Designing a nanobody against a RelE/ParE family toxin

The target is a bacterial type II toxin-antitoxin system RelE/ParE family toxin.

Target sequence: MAWTIEYTDPAVKALRKLDRAQARRITAYIRELTGLDDPHQRGKGLTGPLAGLWRYRVGDYRIICDLNADRLAIIALTIEHRSQAYR

Starting nanobody, numbered sequentially along the chain: QVQLVESGGGLVQPGRSLRLSCAASGYSGVPYRTAWYRQAPGKQRELVASIDILGDIEYADSVKGRFTISRDNGKNTVYLQMNSLKPEDTAVYYCNVHFNNYWGQGTQVTVSS

In silico complex, binder last:
């Protein structure tokens, strides 16, 4: 079964603000997750208000994803620099 | 439930142009990659052009310089402008969103004198 990849409007906007090389590293990483038996094999599950979501790290960036098993979709919700995530 | 609708195919003379559209609905975000493939009778389906969410574009060598892929994010529609059409371009054209998971029904393009 092949997982699909979607990006929310905020995630696309964040990607387009990055230099092309960093944006490409992030999209390549997310694409590589589709080659796993289960994308939960990487990253970490979030707790608290974000419980049920998954986080991946690519360089200095964190990507918050909804891993929807019913649709087999990896949905990138937000992409943030880790220094901004210290709030 | 993703739905894909291709349109714009037809019968044209060599050297003319057609514009194909792929309208997609039923998913919650922007697909990472949208691509056009084509399949002529007796041949394997081949990539024609693709565009991703960063605007990176790929073309098959056989269509480079003649075909242009573009996206209208406001309408969630991807276009394939096909100029200088040749008989070798005759095929059913399919759009695909994401890597091989969602396909349209196809639209026939026939280039014949």
């Amino acid at each position: 079964m092949a997982w699909t990849i979607e990006y929310t409007d905020p995630a696309v906007k964040a990607l387009r603000k990055l230099d092309r090389a960093q944006a490409r590293r992030i999209t390549a990483y997310i694409r590589e997750l589709t080659g796993l038996d289960d994308p939960h094999q990487r990253g970490k599950g979030l707790t608290g208000p974000l419980a049920g979501l998954w986080r991946y790290r690519v360089g200095d960036y964190r990507i918050i994803c909804d891993l929807n098993a019913d649709r087999l979709a990896i949905i990138a919700l937000t992409i943030e620099h880790r220094s901004q995530a210290y709030r | 439930q993703v739905q894909l609708v291709e349109s714009g195919g037809g019968l044209v003379q060599p050297g003319r142009s057609l514009r194909l559209s792929c309208a997609a609905s039923g998913y919650s975000g922007v697909p990472y990659r949208t691509a056009w493939y084509r399949q002529a009778p007796g041949k394997q389906r081949e990539l024609v052009a693709s565009i991703d969410i960063l605007g990176d574009i790929e073309y098959a060598d056989s269509v480079k310089g003649r075909f242009t892929i573009s996206r209208d994010n406001g309408k969630n529609t991807v276009y394939l402008q096909m100029n200088s059409l040749k008989p070798e371009d005759t095929a059913v054209y399919y759009c695909n969103v994401h890597f091989n998971n969602y396909w349209g029904q196809g639209t026939q393009v026939t280039v014949s004198s």

Every structure and every change in binding described here is predicted, not measured.

1. P31F is far inferior by the score to the starting design, which remains the current lead. Pro31, in the nanobody's CDR1 loop, only grazes target Ile5, yet with phenylalanine there the complex cannot be modelled reliably. So faint a contact does not explain the loss. Proline may help shape the loop, or the larger ring may not fit.

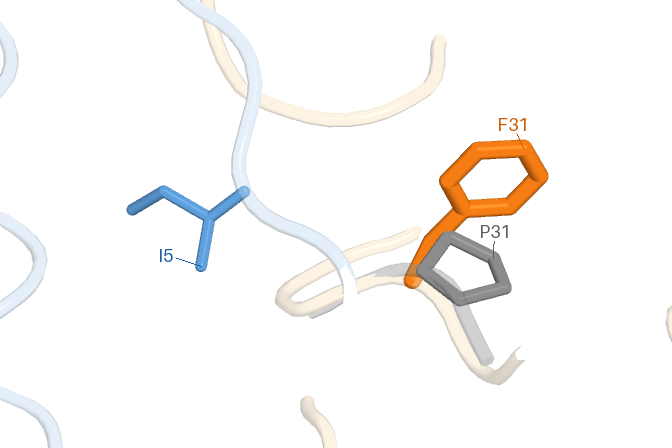
P31F beside target Ile5, with the old side chain gray, the new one orange and the target blue. Each close-up shows one of several predicted models, with close polar atoms joined by dashes; the description keeps to bonds found in a majority of the models.

2. S28T+N101S scores about level with the current lead and is not kept. In CDR1, Thr28 retains the backbone hydrogen bond to target Glu6, while the side-chain bond moves from Glu6 to target Arg71. In CDR3, Ser101 bonds to the backbone of target Ala2 just as asparagine does. Small polar residues appear to stand in for one another here.

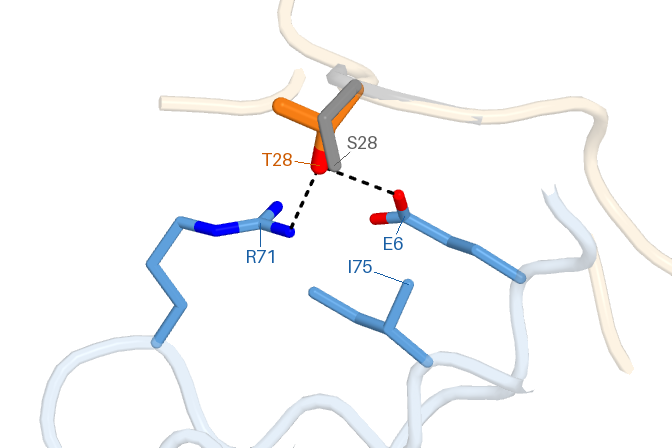
S28T with target Glu6, Arg71 and Ile75.

3. D52V+F99L is inferior by a wide margin. In the current lead, CDR2 Asp52 forms a salt bridge with target Arg24, and CDR3 Phe99 rests against target Arg31. The variant has no dependable placement on the toxin. Valine removes a charge and leucine removes a flat ring suited to lying along arginine, so either mutation could be responsible.

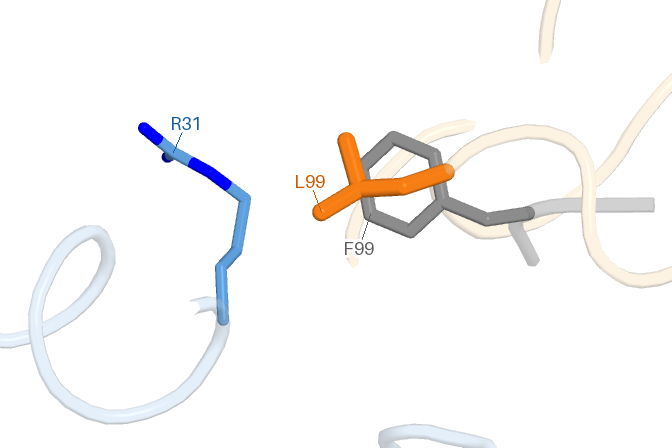
F99L beside target Arg31.

4. With D52P+F99Y, the design is again far inferior by the score, and its binding geometry is uncertain. Tyrosine preserves a ring that could meet target Arg31, which casts suspicion on proline: it cannot pair with target Arg24 and may distort CDR2. The added hydroxyl at position 99 is not tested alone, however.

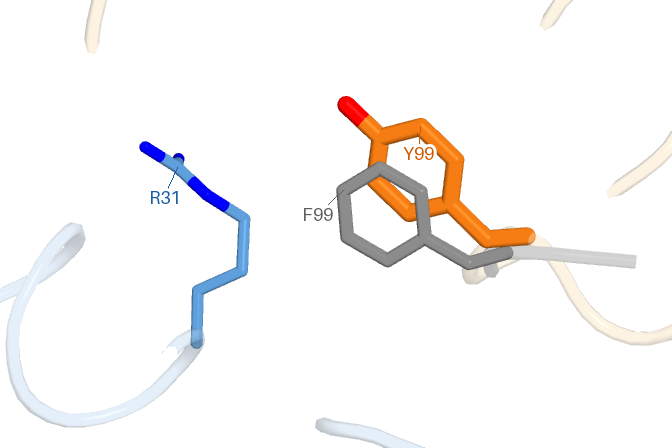
F99Y beside target Arg31, with the variant laid onto the earlier design's pose.

5. S28W+N101F proves inferior to the current lead. The nanobody's Ser28 and Asn101 hydrogen-bond to target Glu6 and the backbone of target Ala2, respectively, and no trustworthy complex emerges once both become large aromatics. Crowding or the loss of small polar groups is a plausible cause.

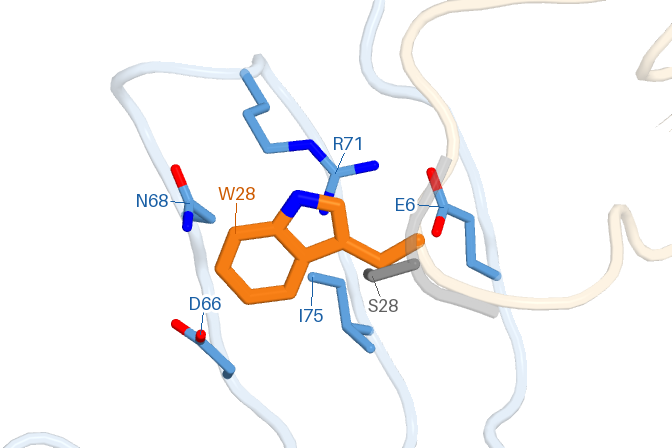
S28W among target Glu6, Asp66, Asn68, Arg71 and Ile75.

6. V30D is inferior by the score. CDR1 Val30 pairs backbone to backbone with target Tyr7 and leans its side chain on target Val12. The variant's own contacts cannot be read with confidence, but a carboxylate beside a hydrophobic residue would probably shed water without gaining a partner.

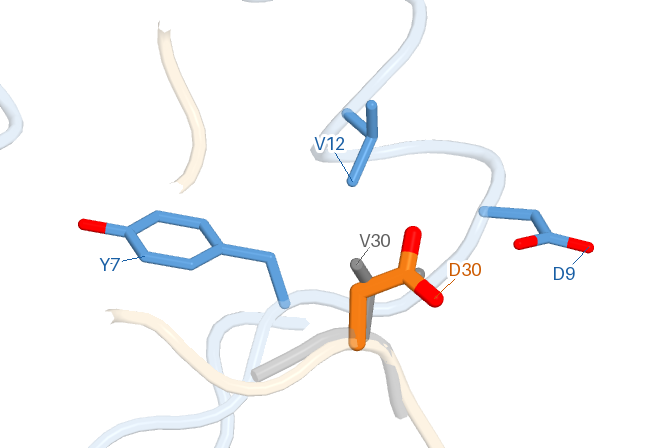
V30D near target Tyr7, Asp9 and Val12.

7. Y27R+L54N leaves the score essentially unchanged, so the current lead stands. CDR1 Arg27 gives up the tyrosine's contact with target Glu6 and finds no lasting replacement. CDR2 Leu54 lies against target Leu15, Ala23, Arg24 and Thr27, with a backbone bond to Arg20, whereas Asn54 simply hydrogen-bonds to Thr27. Nearby, nanobody Ile53 gains contact with target Thr27 but loses its bond to Arg16. The salt bridges from nanobody Asp52 to target Arg24 and from nanobody Asp56 to target Arg20 also disappear. The Asp52 bridge thus seems dispensable, and its loss alone is unlikely to explain steps 3 and 4.

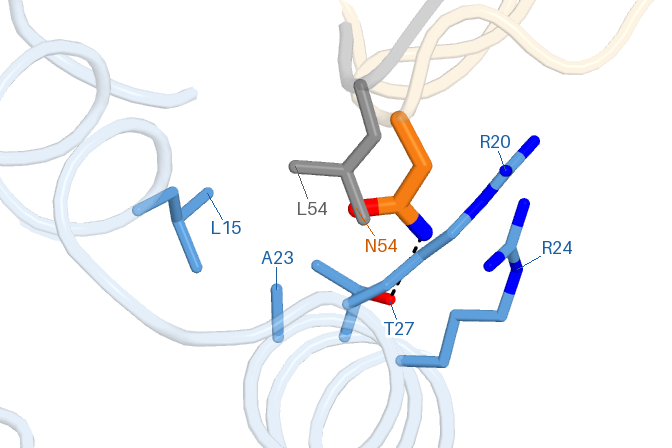
L54N among target Leu15, Arg20, Ala23, Arg24 and Thr27.

8. G29V comes out far inferior by the score. CDR1 Gly29 hydrogen-bonds through its backbone to target Glu6, and the valine variant settles into no convincing complex. Glycine fits tight spaces and adopts backbone angles that a branched residue resists, and either property may be needed here.

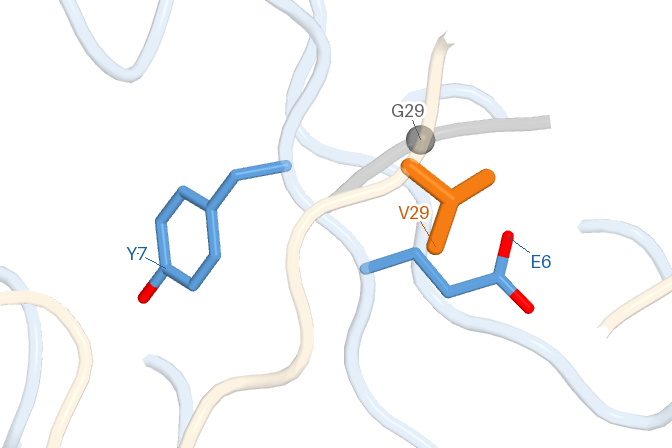
G29V next to target Glu6 and Tyr7.

9. H98D+N101G is superior by the score and becomes the current lead. CDR3 Asp98 does what histidine does, touching target Thr4 and Ile5 and bonding to the Ile5 backbone. Gly101 lets go of target Ala2, while nanobody Leu54 gains packing against target Arg20. These contacts do not clearly explain the gain, and neither mutation can take the credit alone, but the bond to Ala2 appears unnecessary.

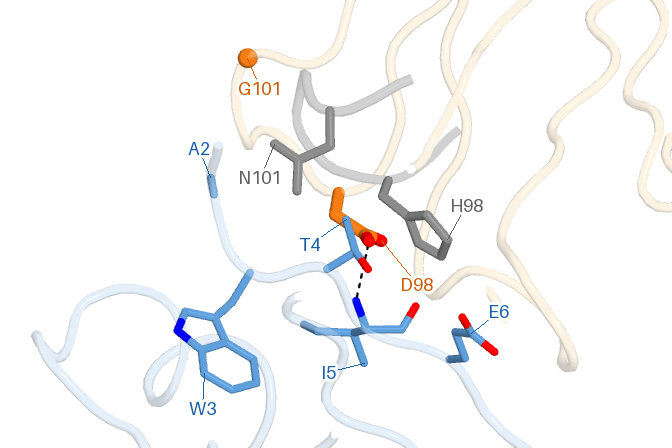
H98D+N101G with target Ala2, Trp3, Thr4, Ile5 and Glu6.

10. D52W+D98A ranks far below the new lead and yields no reliable model of binding. Tryptophan puts a bulky ring where nanobody Asp52 pairs with target Arg24, and alanine removes the polar side chain that meets target Thr4 and Ile5. Crowding in CDR2 and a lost CDR3 contact could both contribute.

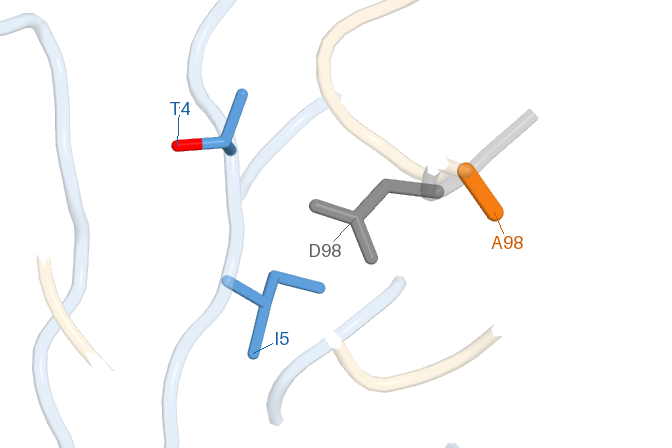
D98A near target Thr4 and Ile5, with the variant laid onto the earlier design's pose.

11. S28R+Y32K is greatly inferior by the score. In the current lead, CDR1 Tyr32 pairs its backbone with target Ile5, touches target Ile5, Tyr7, Thr27 and Arg31, and hydrogen-bonds to Arg31, thereby spanning strand and helix. The variant's placement is unresolved. Lysine probably fills this space poorly and brings positive charge near Arg31, although replacing the small Ser28 beside target Glu6 may also cost something.

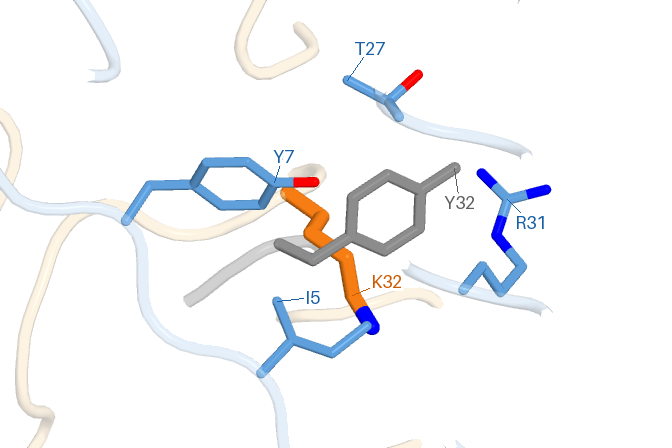
Y32K among target Ile5, Tyr7, Thr27 and Arg31.

12. L54W+D56Y also gives a far inferior design, with no secure docking arrangement. Nanobody Leu54 nestles among target Leu15, Arg20, Ala23 and Arg24, where tryptophan may be too large. Tyrosine, meanwhile, lacks the charge with which CDR2 Asp56 bridges to both of those arginines.

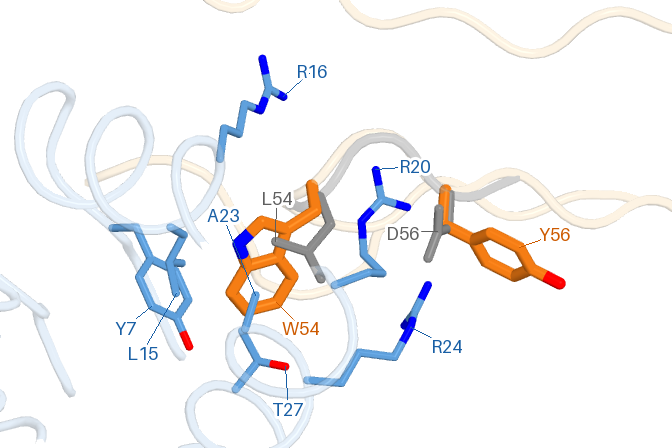
L54W+D56Y laid onto the earlier design's pose, near target Leu15, Arg16, Arg20, Ala23, Arg24 and Thr27.

13. For Y32D+I53K, the score is far inferior to that of the current lead. Aspartate removes the nanobody ring lying between target Ile5, Tyr7, Thr27 and Arg31, and lysine replaces an isoleucine that touches target Tyr7 and Val12. No new contacts can be assigned reliably, but both mutations put charge on a surface that seems to prefer nonpolar packing.

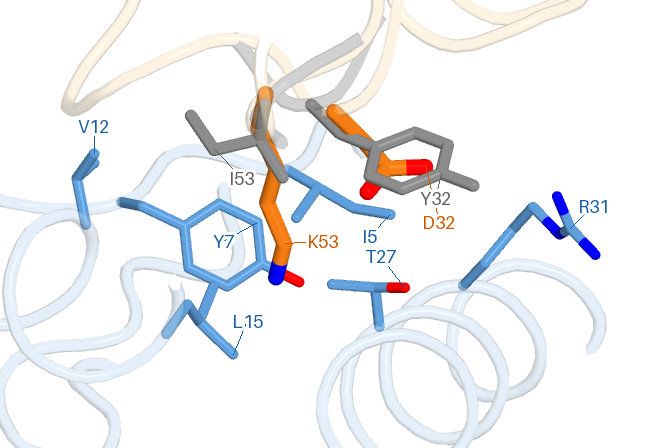
Y32D+I53K laid onto the earlier design's pose, near target Ile5, Tyr7, Val12, Leu15, Thr27 and Arg31.

14. V30I+D98N is inferior by the score. Nanobody Ile30 keeps the backbone pairing with target Tyr7 but, although larger than valine, loses contact with target Val12. Asn98 only brushes target Thr4 and Ile5, without the hydrogen bond, and nanobody Leu54 no longer lies against target Arg20. Even conservative mutations can loosen a modelled interface, though their shares cannot be separated here.

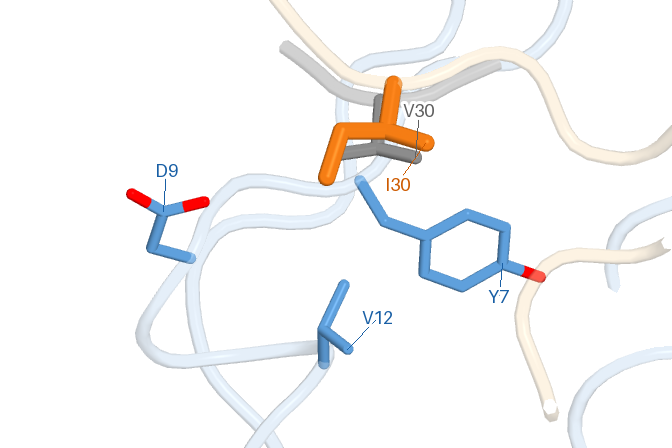
V30I near target Tyr7, Asp9 and Val12.

15. G55D is superior by the score and joins H98D+N101G in the current lead. CDR2 Gly55 scarcely reaches target Arg16, whereas Asp55 forms a salt bridge with it. The new charge pair apparently outweighs two losses: the hydrogen bond from nanobody Tyr32 to target Arg31 and the packing of nanobody Leu54 against target Arg20. An added acid suits a helical surface that displays Arg16, Arg20 and Arg24.

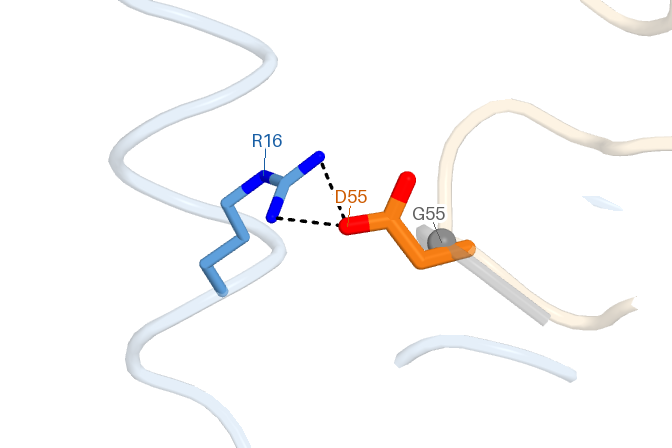
G55D beside target Arg16.

16. G29T+L54F falls far short of this lead by the score, and the model cannot place it with confidence. Threonine adds a branched side chain where nanobody Gly29 bonds to target Glu6, echoing step 8, and that may be enough to explain the result. Phenylalanine could also crowd target Leu15, Ala23, Arg24 and Thr27, but its own effect is unknown.

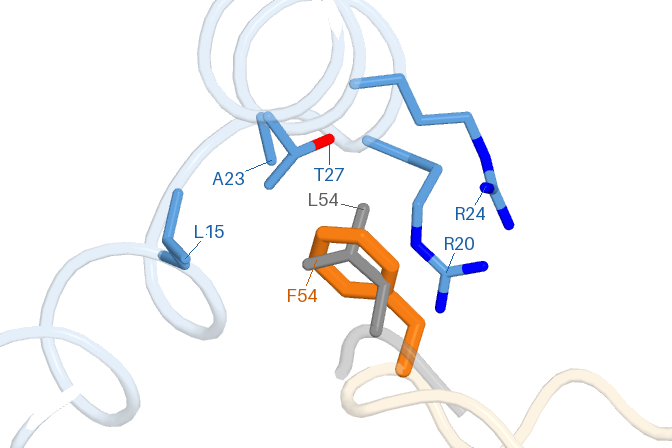
L54F among target Leu15, Arg20, Ala23, Arg24 and Thr27.

17. S28T+V30T is superior by the score, and both mutations are kept. Nanobody Thr28 loses serine's side-chain bond to target Glu6, retains the backbone bond to Glu6 and the bond to target Arg71, and adds contact with target Ile75. Thr30 preserves the backbone pairing with target Tyr7 but gives up target Val12. The extra methyl at position 28 may help, yet S28T brings no gain with a different partner in step 2, so the credit belongs to the pair.

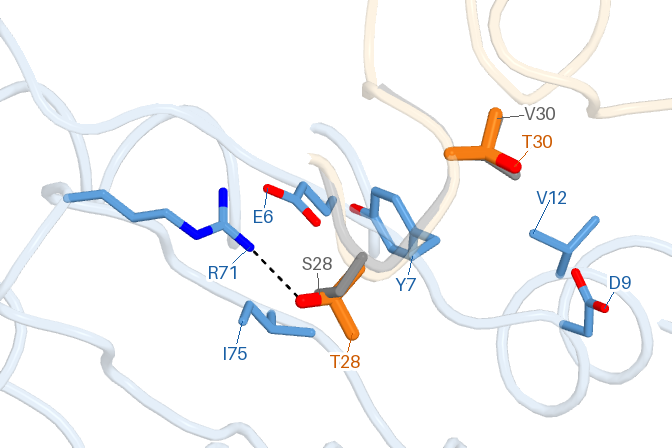
S28T+V30T with target Glu6, Tyr7, Asp9, Val12, Arg71 and Ile75.

The best design overall carries S28T+V30T+G55D+H98D+N101G. It is far superior to the start by the score, and its interface is predicted with confidence.

Final sequence: QVQLVESGGGLVQPGRSLRLSCAASGYTGTPYRTAWYRQAPGKQRELVASIDILDDIEYADSVKGRFTISRDNGKNTVYLQMNSLKPEDTAVYYCNVDFNGYWGQGTQVTVSS

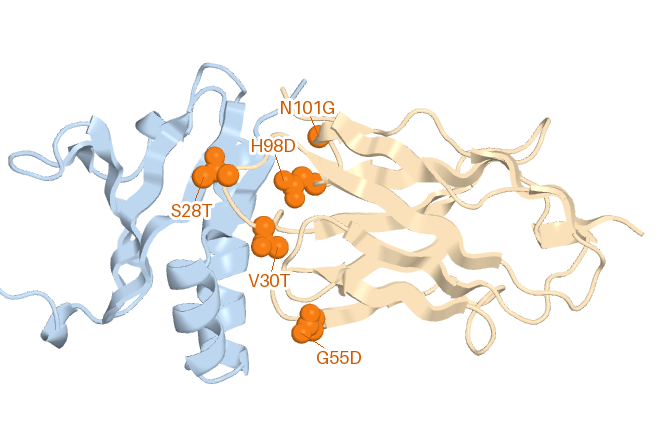
The final complex, with the target pale blue, the nanobody pale orange and the side chains that differ from the start as orange spheres.

Against this target, the predictions favor a CDR1 whose backbone hydrogen-bonds along the toxin's strand from Ile5 to Tyr7. The preferred loop has a small hydroxyl residue at 28, glycine at 29, a compact uncharged residue at 30, proline at 31, and a tyrosine at 32 that reaches across to target Thr27 and Arg31. In CDR3, they favor aspartate at 98 against target Thr4 and Ile5, together with glycine at 101, while Phe99 stays against target Arg31.

In CDR2, the predictions favor moderately sized nonpolar residues followed by acids. Ile53 covers target Tyr7 and Val12, and Leu54 sits against the target's helices, although asparagine is tolerated there alongside Y27R. Asp55 and Asp56 meet target Arg16, Arg20 and Arg24. Nanobody Asp52 is best retained even though its salt bridge is absent from the final model, since every pair that replaces it fares badly.

For predicted binding, the clearest things to avoid are branching at nanobody position 29, an acid at 30 and a large aromatic at 31. Paired mutations also argue, less directly, against charge at 32 or 53, bulky side chains at 28 or 54, and removing the acid at 56.